Scientist: The target is the CHC2 zinc finger domain-containing protein from Limosilactobacillus fermentum: MVKDNNYVEQLKGMLPQYLDILGVSTKRPFKCLNPNHMDKTPSMSFDAKDGRHVHCFGCGATLDIFDLIAVNELKSPVIDGPDGKPKVEYSFSEAYNKILQVFNVDAKPILKVNINSLKMNERAN

The starting antibody Fv, numbered sequentially along each chain, is: VH: QVKLVESGGGVVQPGRSLRLSCEASGFTVSKVAMHWVRQAPGKGLEWVAVIRKYRDIKYYADSVKGRFTISRDNSKNTVFMQMDSLRAEDTAVYYCHRFTITKKGAEDYWGQGTLVTVSS VL: DIQMTQSPSTLSASVGDRVTITCRASQFIYEDLAWYQQKPGKAPKLLIYKADKLQSGVPSRFSGSGSETHFTLTISSLQPDDVATYYCQEYRINPWTFGQGTKVEIK

The predicted pose of the binder on its target:
């Protein structure tokens, strides 16, 4: 089991817990979390099918927990991605370490050493 | 038909300035990110600058930051690069480049390039 | 800034050979990687985007694979028309970065 079920995929599943920290209900639409979108009415919702994204029908943003951590905790900029939709620009290692801090997880930070997480922790999956 | 045409290259002395132009047809430059990429003679590709669609946010390679300025004039459908304090290492062919991902694939368009030579 | 390291710098192979070029990113870039082909005196041409998506009009002998920090371009059966220099480029974080290039030659 060396596929894509590493720590990154497990952390993406914690999006509902992070939304709870932000005071956002996943049961109804909420104001868009893209800071560049001035939203007078709720246009963003949690994707209950995948449990890993929020979608804005106004600006087109699709954000996972790494995106939201980068925006809220690291103050990362939001720009147009290659497809013209909102994209959060962040260093992966910085966002990963910030998620661990936010959830008070005991795992060692993955800074710039050995980004290949599959080799760092070979668990049977 | 999408077309990009660079102009404004030439031979200049170190410390001087040049302004490159990239005229686009077949699409609107303000609706996409536009890039400059350069290639020194016999060397590899070096990404130089971008002007993003969102709020015309600009990024530069460290090698040119503070000396080069990317801009665009939407009425002329043209992207510019003002190159100040030119150095010998800026000698290169300069390409205008559009890279956009769509549902149908990627849109990859390059101009023919314009040569900038910086020498005494 | 992200650093992109290609290997090898030069590759010499026979027509019909399987050719593999590798590219490593200094940071996690997901699948935001492109491969370009460039022939002397010409602008680069996109071969692969999103690590493994073949661009329209590119022969199917070209393929890309990889994610995160390790990526490969494969030519399943080298043809004379494939003599060129190949570049990877990350497009995850501005400023974007090209690899240093791999020159492919026919023996």
């Amino acid at each position: 089991m060396v596929k894509d079920n590493n720590y990154v995929e497990q952390l993406k599943g914690m999006l509902p817990q992070y939304l709870d920290i932000l005071g956002v209900s996943t049961k109804r639409p909420f104001k868009c979390l893209n800071p560049n979108h001035m939203d007078k009415t709720p246009s963003m919702s949690f994707d209950a099918k995948d449990g890993r994204h929020v979608h804005c029908f106004g600006c087109g943003a699709t954000l996972d927990i790494f995106d939201l951590i980068a925006v809220n905790e690291l103050k990362s900029p939001v720009i147009d991605g290659p497809d013209g939709k909102p994209k959060v620009e962040y260093s992966f290692s910085e966002a990963y370490n910030k998620i661990l801090q936010v959830f008070n997880v005991d795992a060692k930070p993955i800074l710039k050493v050995n980004i290949n997480s599959l080799k760092m922790n070979e668990r049977a999956n | 038909q999408v077309k990009l045409v660079e102009s404004g290259g030439g031979v200049v002395q170190p410390g001087r300035s040049l302004r490159l132009s990239c005229e686009a047809s077949g699409f609107t430059v303000s609706k996409v990110a536009m890039h400059w990429v350069r290639q020194a003679p016999g060397k590899g590709l070096e990404w130089v600058a971008v002007i993003r669609k969102y709020r015309d946010i600009k990024y530069y390679a460290d090698s040119v930051k503070g000396r080069f300025t990317i801009s665009r004039d939407n009425s002329k459908n043209t992207v510019f690069m003002q190159m100040d304090s030119l150095r010998a290492e800026d000698t290169a062919v300069y390409y205008c480049h559009r890279f956009t991902i769509t549902k149908k694939g990627a849109e990859d368009y390059w101009g023919q390039g314009t040569l900038v030579t910086v020498s005494s | 800034d992200i650093q992109m390291t290609q290997s090898p710098s030069t590759l010499s192979a026979s027509v019909g050979d399987r050719v593999t070029i590798t590219c490593r990113a200094s940071q996690f870039i997901y699948e935001d990687l492109a491969w370009y082909q460039q022939k002397p005196g010409k602008a680069p041409k996109l071969l692969i985007y999103k690590a493994d998506k073949l661009q329209s009009g590119v022969p199917s002998r070209f393929s890309g694979s990889g994610s995160e920090t390790h990526f490969t371009l494969t030519i399943s059966s080298l043809q004379p028309d494939d003599v060129a220099t190949y570049y990877c480029q990350e497009y995850r974080i501005n400023p974007w970065t090209f690899g240093q290039g791999t020159k492919v030659e026919i023996k």

Colleague: Every structure and binding effect we discuss is computed, not measured.

Scientist: What do H:R52S in the heavy chain and L:F28W and L:Y30N in the light chain do to binding?

Colleague: Predicted binding becomes stronger, making this the baseline. H:S52 trades arginine's salt bridge with target D80 for a hydrogen bond and rests against target I79. L:W28 keeps target F92 but loses I115, while L:N30 gives up tyrosine's contacts with target Y90 and F92. The pose shifts, and no single substitution can take the credit.

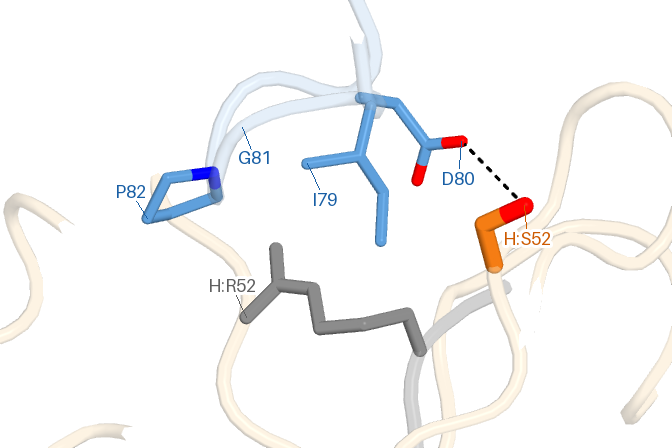
H:R52S is shown with the old side chain gray, the new one orange, and target I79, D80, G81 and P82 blue. These views use one predicted model apiece and draw its polar contacts as dashes; the text goes by what most predictions agree on, which may be fewer bonds.

Scientist: So unprefixed residues are the target's. Would an H:F99W candidate outcompete the baseline?

Colleague: No, it is predicted to lose. Either ring lies against P82, but the pose shifts, L:W96 leaves P82, and H:Y54 loses its backbone hydrogen bond to D80. The larger ring may displace its neighbours.

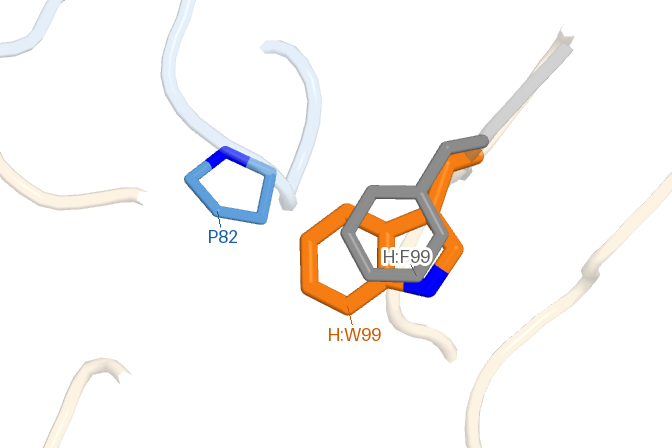
H:F99W is shown beside target P82.

Scientist: If the binder carried L:N94H, would binding get stronger?

Colleague: Yes, in the prediction, and this becomes the baseline. Histidine preserves asparagine's backbone and side-chain hydrogen bonds to E89 and also reaches I79. Its ring plausibly adds packing surface without sacrificing polar bonding, though contacts elsewhere change too.

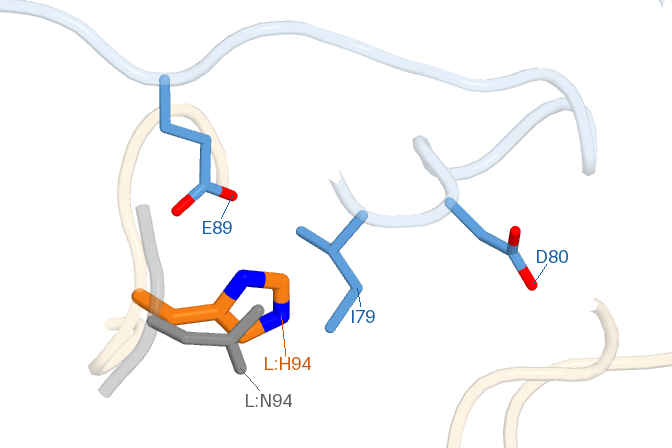
L:N94H is shown with target I79, D80 and E89.

Scientist: What consequence does H:S52K have?

Colleague: Predicted binding becomes far weaker. Serine fits against I79 and D80, and a long lysine may not, despite its complementary charge. That is an inference, since the candidate has no reliable placement on the target.

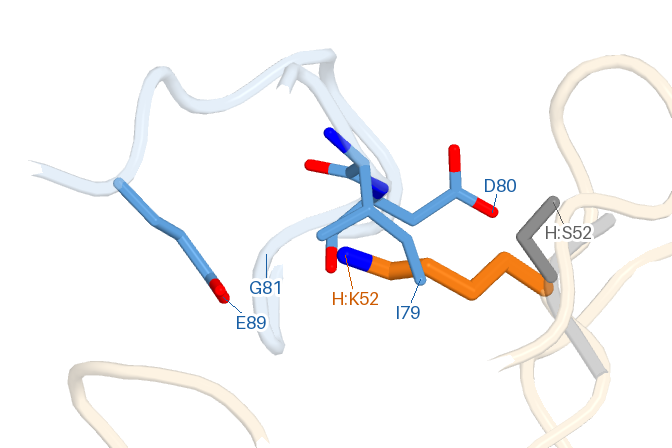
H:S52K is laid onto the earlier pose, near target I79, D80, G81 and E89.

Scientist: Would restoring arginine with H:S52R beat the baseline?

Colleague: No, it is expected to lose badly, and its binding geometry is uncertain. Arginine pairs with D80 in the starting design, but this baseline appears to prefer a small residue there.

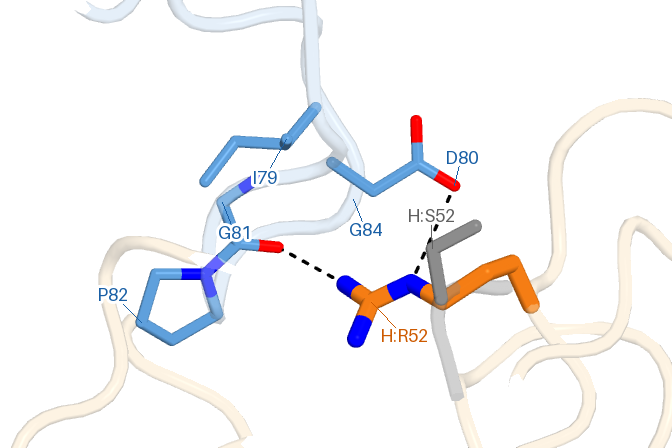
H:S52R is shown with target I79, D80, G81, P82 and G84.

Scientist: If H:S52R came with L:W28F and L:I93R, would binding strengthen?

Colleague: No, modelled binding weakens greatly. The replaced residues touch I79 and D80, F92, and E89 respectively, but no trustworthy pose shows what their replacements do. H:S52R is damaging alone, so the light-chain substitutions cannot be judged.

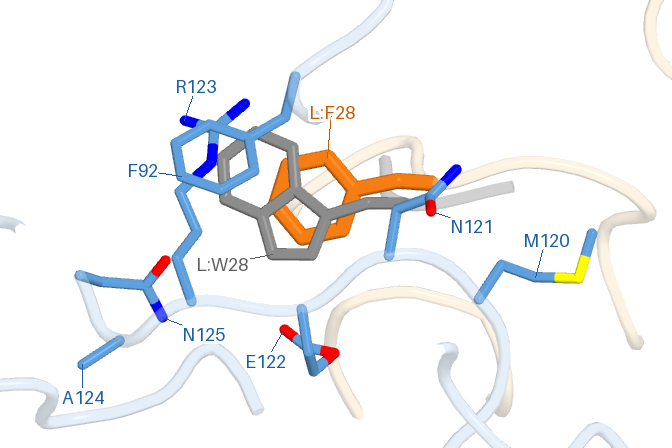
L:W28F is shown with target F92 and M120 through N125.

Scientist: What follows from combining H:S52R, H:Y54H and L:H94D?

Colleague: Computed binding becomes much weaker. H:R52 regains the D80 salt bridge, but H:H54 keeps N36 while losing tyrosine's packing on H37 and C59. L:D94 loses histidine's packing and side-chain hydrogen bond, and puts a negative charge beside E89. Repulsion may contribute, although nothing isolates it.

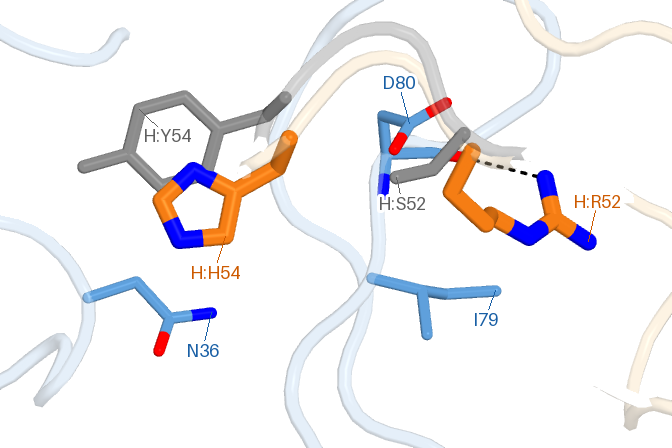
H:Y54H and H:S52R are shown near target N36, I79 and D80, with the old binder laid onto the new pose.

Scientist: Would a candidate with H:T100S, L:R92K and L:H94S outcompete the baseline?

Colleague: No, it is predicted to fall far behind. H:T100 only grazes the target, as does its replacement. L:K92 gains a salt bridge to D67 and a hydrogen bond to Y90, and L:S94 still bonds to E89. However, L:S94 no longer packs against I79 or E89, and H:S52 and H:I57 also leave I79. Lost packing may outweigh the polar gains.

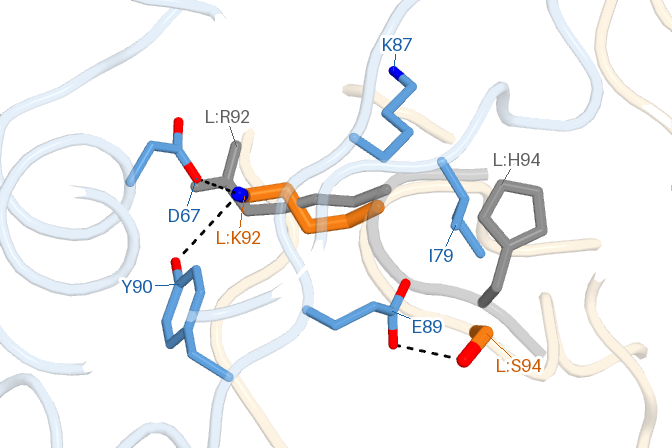
L:H94S and L:R92K are shown near target D67, I79, K87, E89 and Y90, with the old binder laid onto the new pose.

Scientist: If the binder carried H:Y54D, would it bind more tightly?

Colleague: No, predicted binding weakens instead. Tyrosine lies against N36, H37 and C59, with its backbone bonded to D80. The short, charged aspartate makes no lasting contact, and its neighbours lose contacts with I79 and D80. The ring seems to steady this loop in this pose.

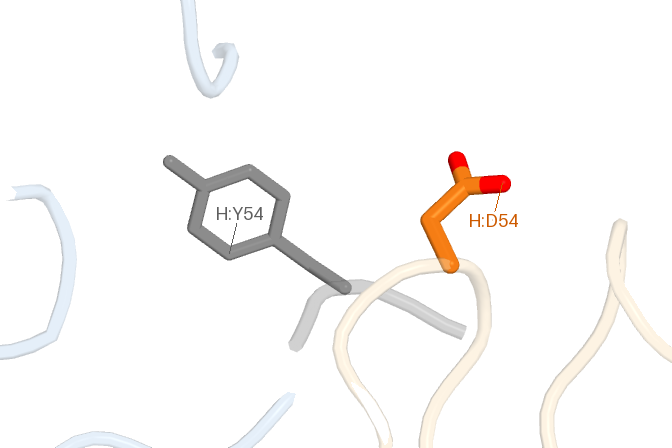
H:Y54D is shown with the old binder laid onto the new pose and no target residue close enough to draw.

Scientist: What does L:W28Y do to binding?

Colleague: Predicted binding is essentially unchanged, so the baseline keeps tryptophan. Both rings rest on F92, suggesting that either aromatic serves.

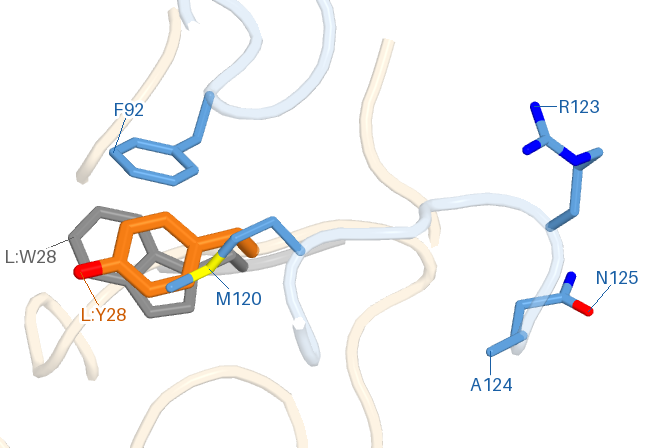
L:W28Y is shown with target F92, M120, R123, A124 and N125.

Scientist: Would H:Y54D, L:W28Y and L:N30Y together outcompete the baseline?

Colleague: Yes, the prediction favors them, and all three are carried forward. The binder adopts a different pose. L:Y28 keeps F92 and hydrogen bonds to K12. Where L:N30 has no stable contact, L:Y30 lies against D64 and hydrogen bonds to D64 and Y90. H:D54 again gives up tyrosine's contacts.

Alone, H:Y54D hurts and L:W28Y is neutral, so L:N30Y probably matters, but it may depend on the others and the new pose.

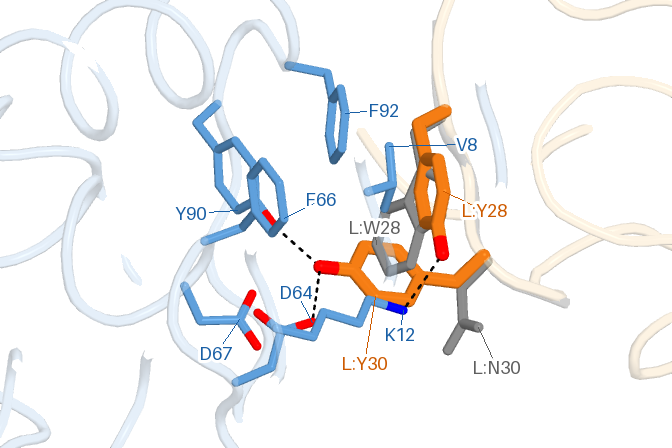
L:W28Y and L:N30Y are shown near target K12, D64, Y90 and F92, with the old binder laid onto the new pose.

Scientist: If this baseline carried L:H94M, would binding get stronger?

Colleague: No, it is predicted to weaken sharply. Methionine retains the packing and backbone hydrogen bond with E89, but cannot donate histidine's side-chain hydrogen bond. That loss is a likely cause.

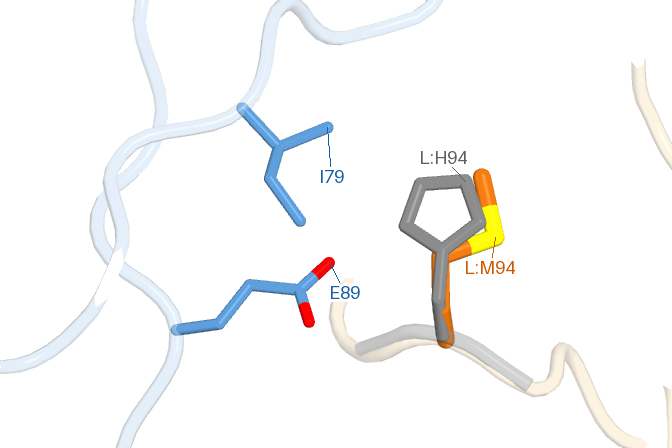
L:H94M is shown with target I79 and E89.

Scientist: What effect does L:H94L have?

Colleague: Modelled binding becomes weaker. Leucine keeps the backbone bond and packing at E89 and adds I79, but also lacks the side-chain bond. The shifted pose brings hydrogen bonds elsewhere, including L:E68 to N5 and L:R92 to Y90, which may soften the loss.

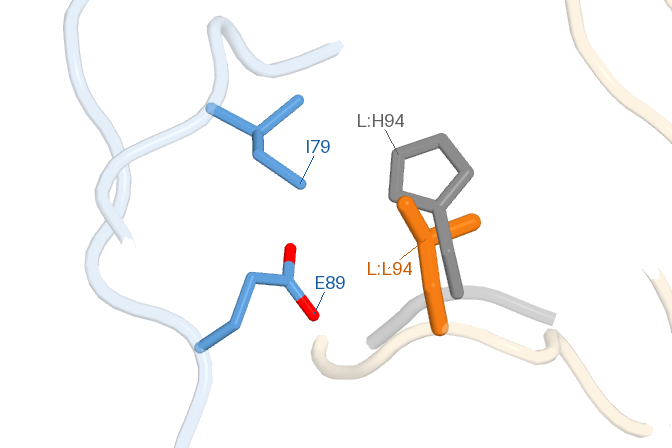
L:H94L is shown with target I79 and E89.

Scientist: Would a candidate carrying H:I101R, L:Y91F and L:I93V win against the baseline?

Colleague: No, it is expected to lose heavily. In the baseline, H:I101 packs against P82 and D83 and bonds backbone to backbone with P82, L:Y91 touches P82, and L:I93 touches E89. The candidate cannot be placed with confidence, so contacts do not reveal which substitution is responsible.

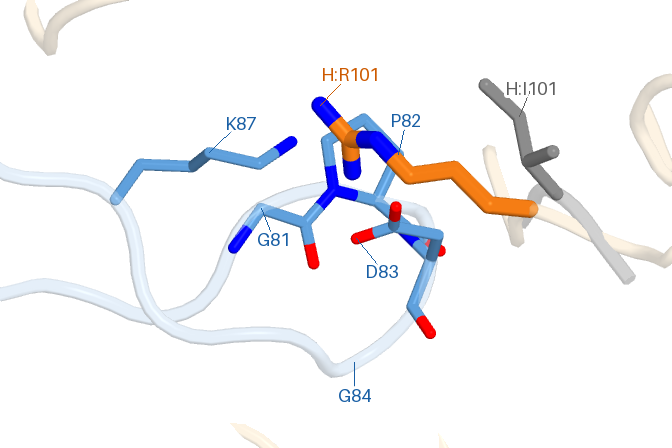
H:I101R is laid onto the earlier pose, near target G81, P82, D83, G84 and K87.

Scientist: With L:H94V, would binding strengthen?

Colleague: No, computed binding weakens greatly. Valine touches I79 and E89 and keeps the backbone bond, but loses the side-chain bond. Again, hydrophobic contact seems unable to replace it.

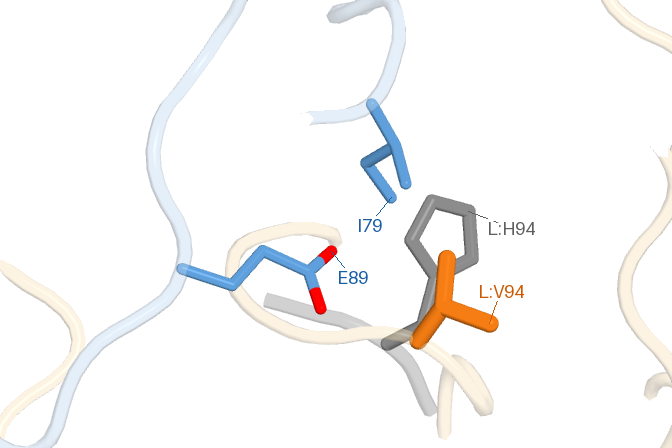
L:H94V is shown with target I79 and E89.

Scientist: Which design is best overall?

Colleague: The one carrying H:R52S, H:Y54D, L:F28Y and L:N94H, with L:Y30 restored. It is predicted to bind far better than the start, with a confidently modelled interface: VH: QVKLVESGGGVVQPGRSLRLSCEASGFTVSKVAMHWVRQAPGKGLEWVAVISKDRDIKYYADSVKGRFTISRDNSKNTVFMQMDSLRAEDTAVYYCHRFTITKKGAEDYWGQGTLVTVSS VL: DIQMTQSPSTLSASVGDRVTITCRASQYIYEDLAWYQQKPGKAPKLLIYKADKLQSGVPSRFSGSGSETHFTLTISSLQPDDVATYYCQEYRIHPWTFGQGTKVEIK

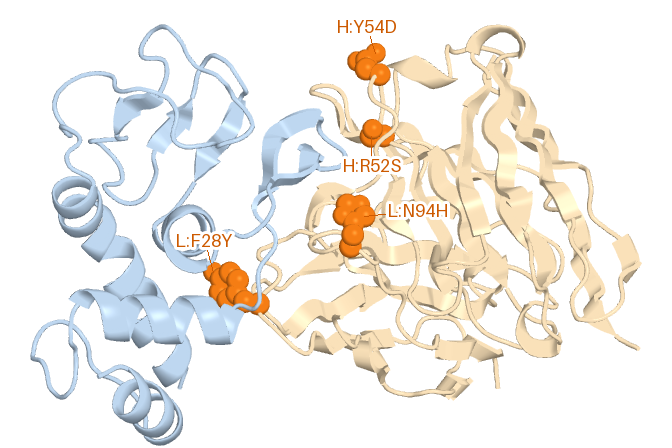
The final complex shows the target in pale blue and the binder in pale orange, with side chains that differ from the start as orange spheres.

Scientist: What does this target want from a binder?

Colleague: The predictions favor aromatic and aliphatic side chains around P82, supplied by H:F99, H:I101, L:Y91 and L:W96, with H:Y59 against I79. They also favor rings that can hydrogen bond: L:Y28 at F92 and K12, L:Y30 at D64 and Y90, and, best supported by single substitutions, L:H94 at E89. L:Q27 bonds to the backbone of Y90 and F92, while L:R92 pairs with D67.

They favor keeping H:S52 small and disfavor lysine or arginine there, tryptophan in place of H:F99, and nonpolar replacements for L:H94. H:Y54D is unfavorable alone and is supported only alongside L:Y28 and L:Y30.